# Designing a minibinder for a Saccharospirillum histidine kinase

The target is a histidine kinase from Saccharospirillum, possibly a single domain of it.

Target sequence: MKSINRDTLEDWLAEKDIRYYLCKDCDGLHLSETEENIGVLESRLLLESGLVIVSTELSVRPSAVLPLHGSMQLINFDNPLVKVGLSLYDDDVPRLVISGALPTNGLEADYFIQYLEQVLSATRLVLDHATQMDVLLLDELERDTPDGDALH

Starting binder: RRRRRFSRAERAELNFLLSRLVYFRQNGGSSDEVFETLDRFAEIAKNNPALREFADEEYEYFRSQQ

Co-folded model of the target and the binder:
Amino acid sequence: MKSINRDTLEDWLAEKDIRYYLCKDCDGLHLSETEENIGVLESRLLLESGLVIVSTELSVRPSAVLPLHGSMQLINFDNPLVKVGLSLYDDDVPRLVISGALPTNGLEADYFIQYLEQVLSATRLVLDHATQMDVLLLDELERDTPDGDALH
Amino acid sequence: RRRRRFSRAERAELNFLLSRLVYFRQNGGSSDEVFETLDRFAEIAKNNPALREFADEEYEYFRSQQ
């Protein structure tokens, strides 16, 4: 039982009834409840380089790039448990990325869950602040949102 | 999810250019400096429609200040 792996994280999430699903294209776990919030493109739990990483990505308006860049230091100061940054892609909308990391060495379930809950709470505060600043590229503002079918 | 990031050098330059634009908004800047900054940003970001939209909006803003 030495190294923390994805099965370990699944067991810990299940113990606390935290909903998740497996990532198809990565070794991560998607955090379902956080992804249900408007503006969240994805929220994942990842294992990399001896770290458990909680990473949530928000879609931002192009017009928000400059105000967010200019206020990034204050946003980070106000939210000590996470790192917040703009991620610019060559061919996609900008994303505001909120992340926290915890070393896996010696990590126990109770501590991991406490950390996860605190990081997700901080993530929600950043999301609420971004919503109040009107910087999010919301699904309703995209004309070709893919799920407009009433579904059958 | 294979979004291609800008290179390390490109990311560094984009961050510098964004910081210059923040400075110009707060303190003003000469027309030449402002539009040189925007031109360089647009060149680096030329293949990204969202970043071109951002740049176009910044062009409009700074032109309106003249």

Every structure and binding effect described here is computed rather than measured.

## Design 1: L to W at position 14, N to L at 15, L to F at 21, F to L at 54

Do these substitutions loosen the binder's hold on the target?

Result: Yes, the predicted hold is far weaker, so the starting binder remains the baseline. The original residues touch target L88, H69, L66, P62 and V65. Larger rings may crowd this surface, but the variant cannot be placed reliably enough to tell.

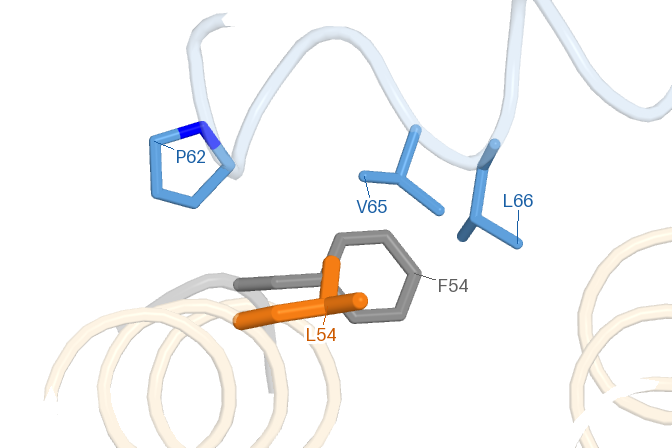
F to L at position 54 beside target P62, V65 and L66, with the old side chain gray, the new orange and target residues blue. The close-ups each come from a single predicted structure, whose polar contacts are dashed; the text counts only contacts that most of the models share.

## Design 2: L to M at position 18, E to Q at 53

How would this pair change engagement with the target?

Result: Predicted engagement weakens, and the baseline stays. Binder L18 rests against target V65, L66 and H69, and binder E53 against target P62. Both substitutions roughly preserve size, and with no dependable model of the complex, the loss is unexplained.

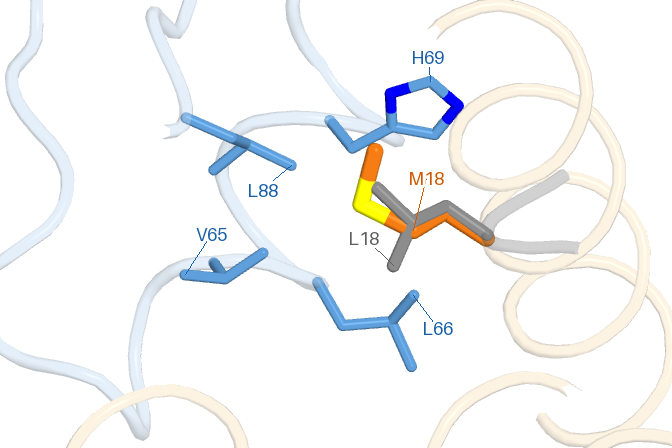
L to M at position 18 beside target V65, L66, H69 and L88.

## Design 3: V to H at position 22, N to D at 48

Should we expect this variant to keep, gain or lose binding?

Result: It likely loses heavily and is dropped. Binder V22 touches target L66 and G70, while binder N48 hydrogen-bonds to the backbone of target Y89, D90 and D92. The new contacts are uncertain, but that acidic loop may repel aspartate.

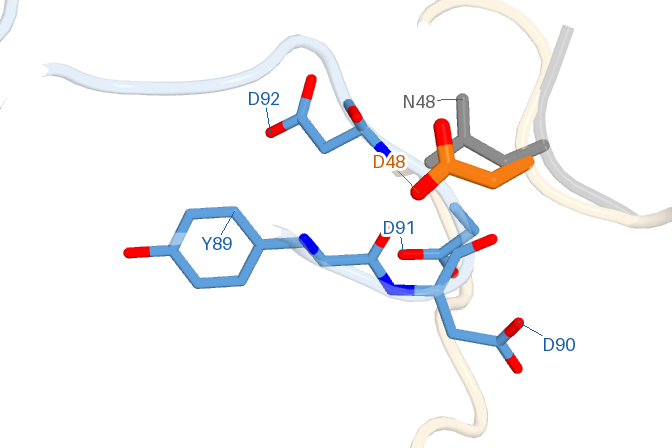
N to D at position 48, overlaid on the baseline near target Y89 through D92.

## Design 4: R to M at position 3, R to T at 5, L to V at 18

Is the binder's hold reduced here?

Result: Yes, the computed hold falls sharply, and nothing carries forward. Binder R3 forms a salt bridge with target E57, which methionine cannot make. Shortening the other two may also cost contacts with target S87 and L66, though the new arrangement is unresolved.

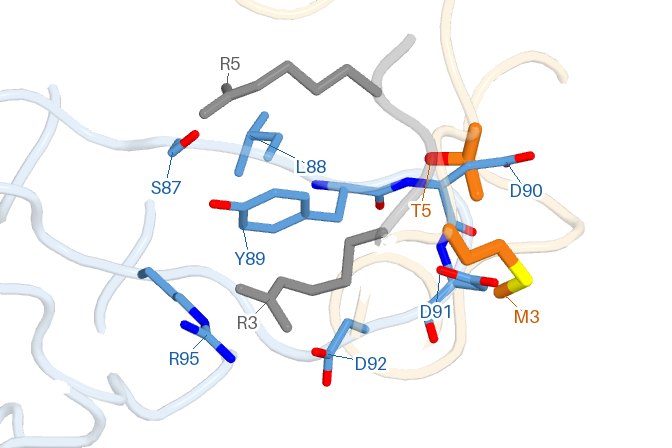
R to M at position 3 and R to T at 5, overlaid on the baseline near target S87 through D92 and R95.

## Design 5: F to A at position 16, L to Q at 18, F to L at 54

What happens to engagement with these three?

Result: Modelled engagement weakens greatly, so the baseline stands. Binder F16 has no stable contact, whereas L18 and F54 both cover target V65 and L66. Polar glutamine may suit this hydrophobic patch poorly, though no trustworthy structure confirms it.

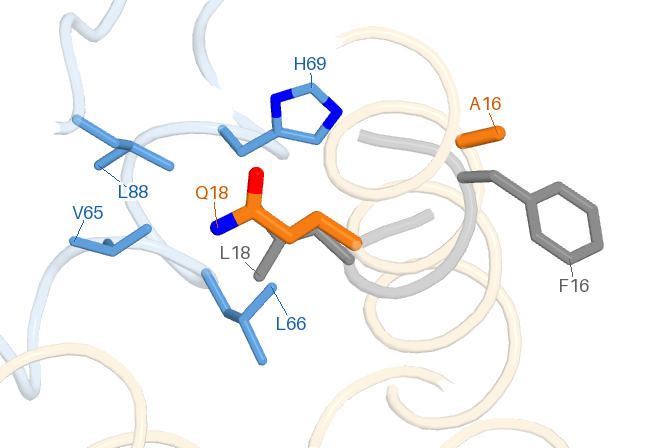
L to Q at position 18 and F to A at 16, with target V65, L66, H69 and L88.

## Design 6: R to L at position 4, R to N at 5, N to S at 15, L to I at 18

Is binding kept, gained or lost?

Result: A large loss is predicted, and the set is discarded. Leucine cannot replace binder R4's salt bridge to target D90, and the other substitutions alter residues touching target S87, Y89 and H69. Without a reliable placement, the cause stays open.

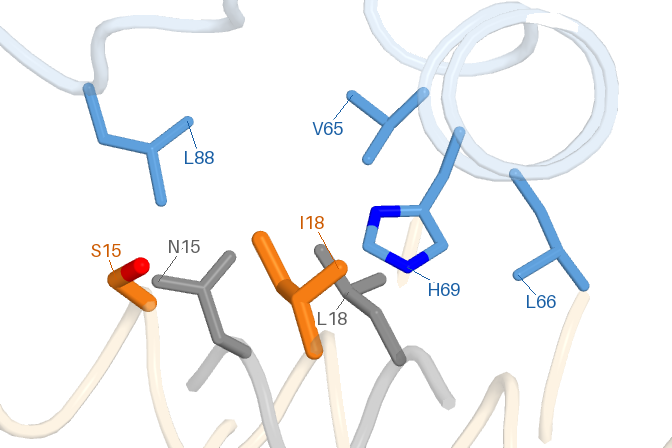
L to I at position 18 and N to S at 15, near target V65, L66, H69 and L88.

## Design 7: R to F at position 5, A to I at 12, L to I at 18

Does this trio weaken the hold?

Result: Yes, the predicted hold is reduced, and the baseline remains. Phenylalanine lacks the hydrogen-bonding side chain of binder R5, which bonds to target S87, and isoleucine's branching at 18 may fit poorly. Both explanations are tentative, since the variant's placement is uncertain.

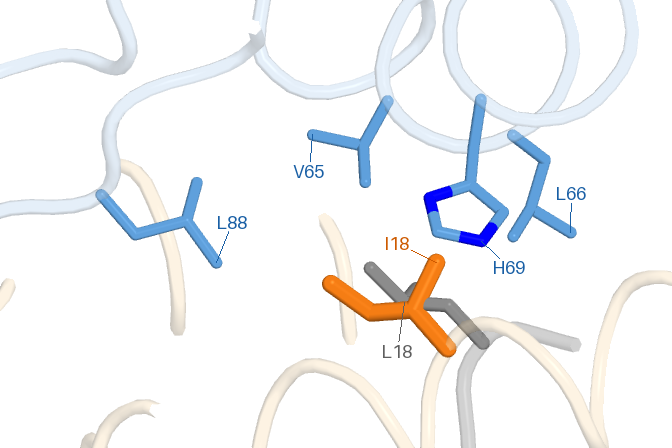
L to I at position 18 beside target V65, L66, H69 and L88.

## Design 8: R to L at position 5, F to Y at 6, E to Q at 53 and 58

How does engagement respond to these four?

Result: Computed engagement weakens, so none is kept. Binder position 5 trades its hydrogen bond to target S87 for a backbone bond to Y89. Binder R2 gains salt bridges to target E42 and E57, but position 6 loses target D90, and binder R3 leaves target Y89 and D92. The lost loop packing may outweigh the gains.

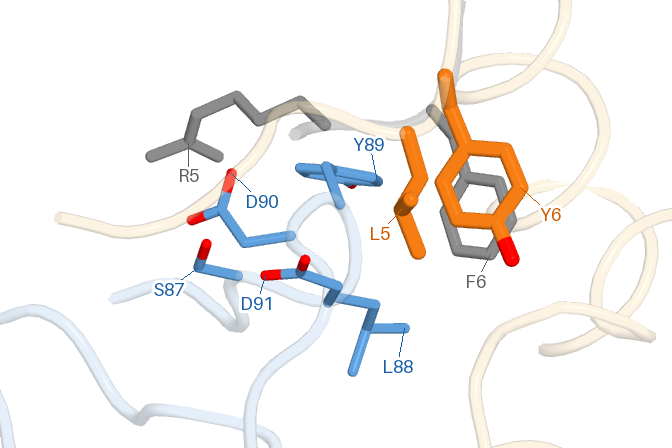
R to L at position 5 and F to Y at 6, along target S87 through D91.

## Design 9: L to M at position 18, F to L at 54

Would you expect this pair to keep, gain or lose binding?

Result: It likely gains binding and becomes the baseline. Binder M18 retains target L66 and H69, binder L54 retains target V65 and L66, and binder E58 now settles against L66. Both substitutions appeared in losing designs with other partners. Together, flexible methionine and smaller leucine may fit better around target L66, but neither earns the credit alone.

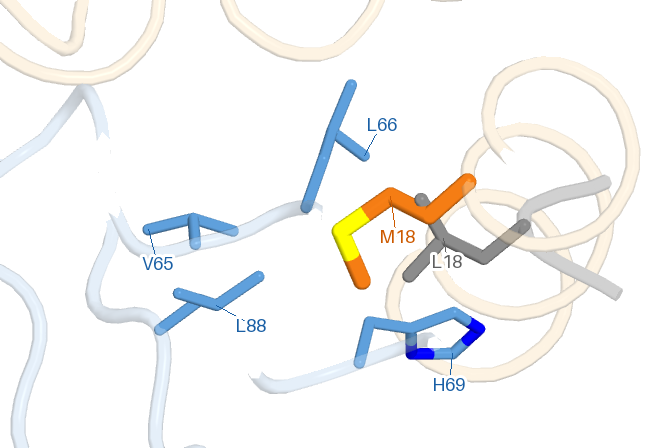
L to M at position 18 beside target V65, L66, H69 and L88.

## Design 10: L to F at position 21, V to F at 22

Do two phenylalanines reduce the hold?

Result: Yes, the predicted hold drops steeply, and design 9 remains the baseline. Binder L21 and V22 both touch target L66, with V22 also against target G70. The variant has no clear placement; the rings may be too bulky where the helices meet.

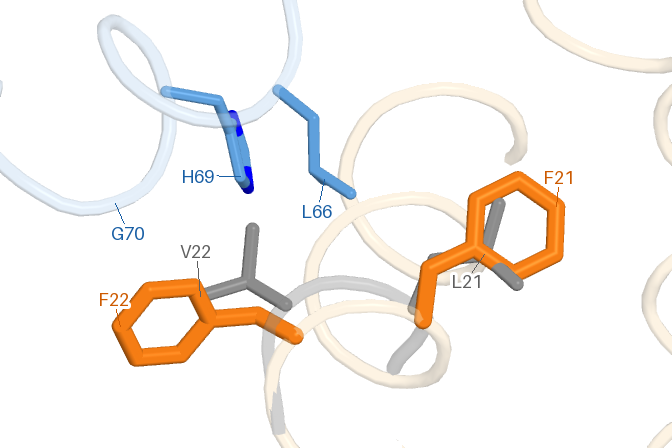
V to F at position 22 and L to F at 21, near target L66, H69 and G70.

## Design 11: R to H at position 25, N to H at 27, N to S at 48

How would these substitutions alter engagement?

Result: Predicted engagement strengthens, and all three join the baseline. Binder S48 keeps the hydrogen bond to target Y89's backbone but loses that to D92, while binder R4 gains a backbone hydrogen bond to target D91. The histidines make little contact, so a better loop fit is plausible, though serine is not tested alone.

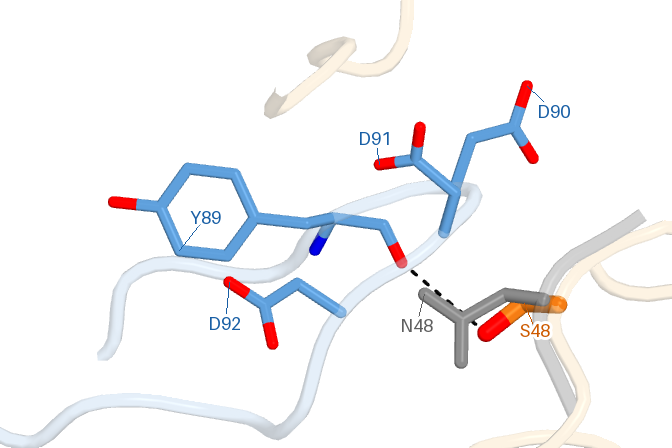
N to S at position 48 beside target Y89 through D92.

## Design 12: R to K at position 2, F to E at 16, Q to R at 26, A to T at 45

Does this variant keep, gain or lose binding?

Result: A gain is predicted, making this the baseline. Binder R26 hydrogen-bonds to target G70's backbone, whereas glutamine had no lasting contact. The other three make no consistent contact, and binder R1 loses its salt bridge to target E42. Arginine's reach may help, but its effect is not isolated.

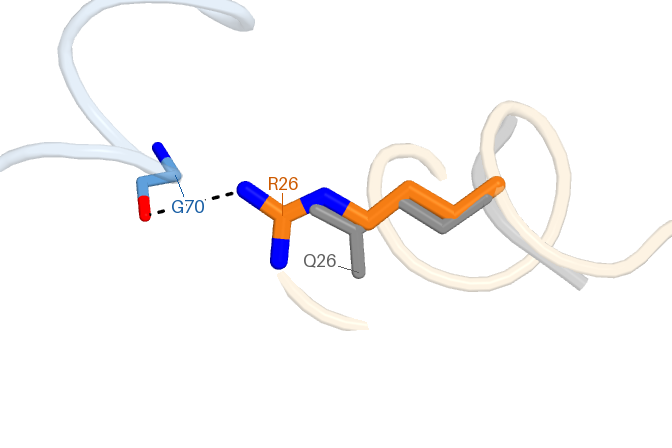
Q to R at position 26 beside target G70.

## Design 13: R to L at position 26, N to D at 47, L to F at 51, E to I at 53

Does the hold suffer with this set?

Result: Yes, the modelled hold is far weaker, and the baseline stays. Binder L26 loses the bond to target G70, binder F51 only grazes target L88, and binder R3 loses its salt bridge to target E42. Closer packing of binder I53 against target P62 apparently cannot compensate.

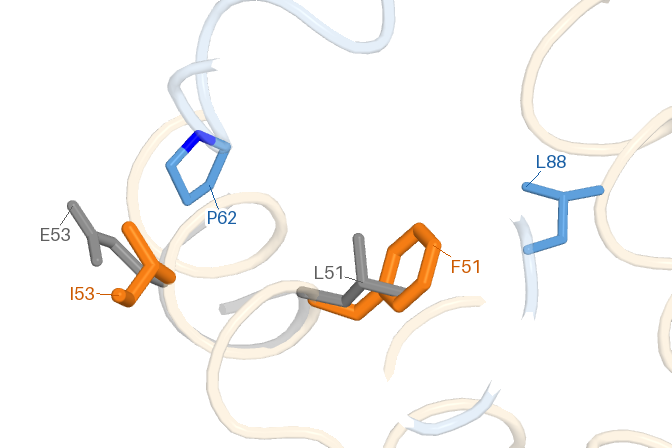
L to F at position 51 and E to I at 53, with target P62 and L88.

## Design 14: R to N at position 3, V to Q at 22, S to N at 48, A to M at 50

What do these four do to engagement?

Result: Predicted engagement weakens greatly, so they are dropped. Binder N3 and N48 gain hydrogen bonds to target D92, and binder Q22 to target L66's backbone. However, the salt bridge to target E42, binder R26's bond to target G70 and binder L54's contact with target P62 disappear. The new bonds seemingly do not repay those losses.

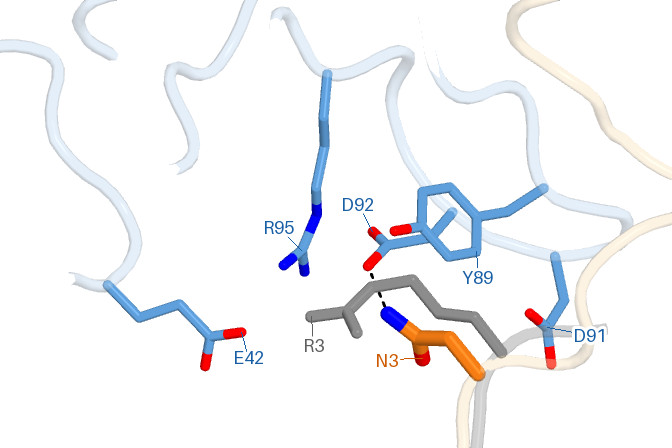
R to N at position 3 among target E42, Y89, D91, D92 and R95.

## Design 15: M to R at position 18, L to P at 21, R to S at 26, A to Q at 50

Is binding likely to hold steady, rise or fall?

Result: It likely falls a long way, leaving the baseline unchanged. Binder M18 and L21 cover target L66. No reliable complex emerges, but arginine brings charge to a hydrophobic contact, and proline may distort the binder's first helix.

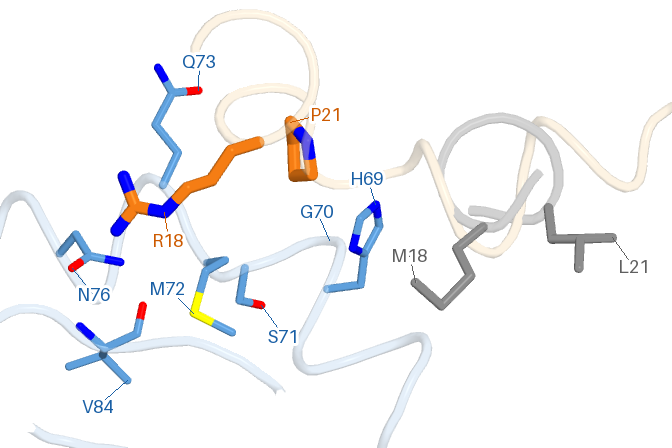
M to R at position 18 and L to P at 21, overlaid on the baseline near target H69 through Q73.

## Design 16: R to Y at position 3, P to Y at 49, A to N at 50, L to D at 54

Do these substitutions lessen the hold?

Result: Yes, the computed hold is much reduced, and none is retained. The new contacts are unknown, but tyrosine cannot form the salt bridge to target E42, and burying aspartate against target P62, V65 and L66 is probably costly.

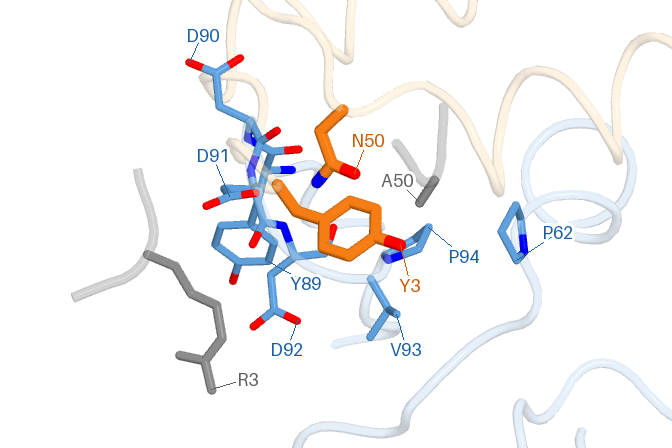
R to Y at position 3 and A to N at 50, overlaid on the baseline near target P62 and Y89 through P94.

## What this target wants from a binder

Design 12 is the best overall, predicted to bind far better than the start. It combines the substitutions of designs 9, 11 and 12.

Final binder: RKRRRFSRAERAELNELMSRLVYFHRHGGSSDEVFETLDRFAEITKNSPALRELADEEYEYFRSQQ

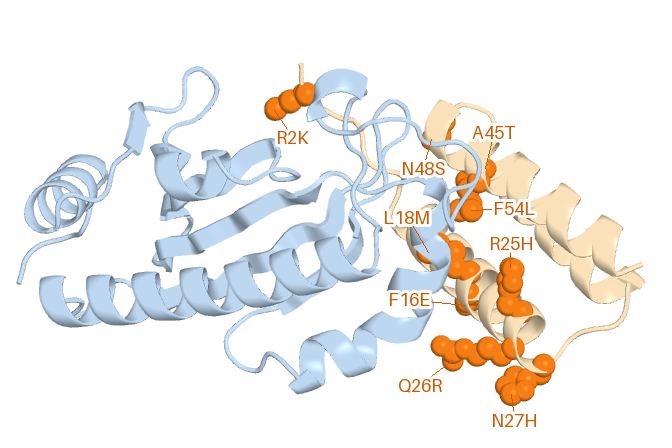
The final complex, with the target pale blue, the binder pale orange and side chains that differ from the start as orange spheres.

The predictions favor nonaromatic, hydrophobic side chains around target L66, supplied by binder M18, L21, V22 and L54. Nearby, small binder A50 meets target P62, and binder F6 and L51 cover target L88.

Around that core, they favor polar contacts: binder N15 and S19 with target H69, and the long binder R26 with target G70's backbone. Binder R3 pairs with target E42, while binder R4, R5 and S48 hydrogen-bond to target D90, S87 and Y89, respectively.

They disfavor designs with rings at binder positions 21 or 22, polar or charged residues at 18 or 54, proline in the first helix, aspartate beside the target's acidic loop, or loss of arginine at 3 or 26. Because every design changes several residues, these preferences remain inferences from combinations.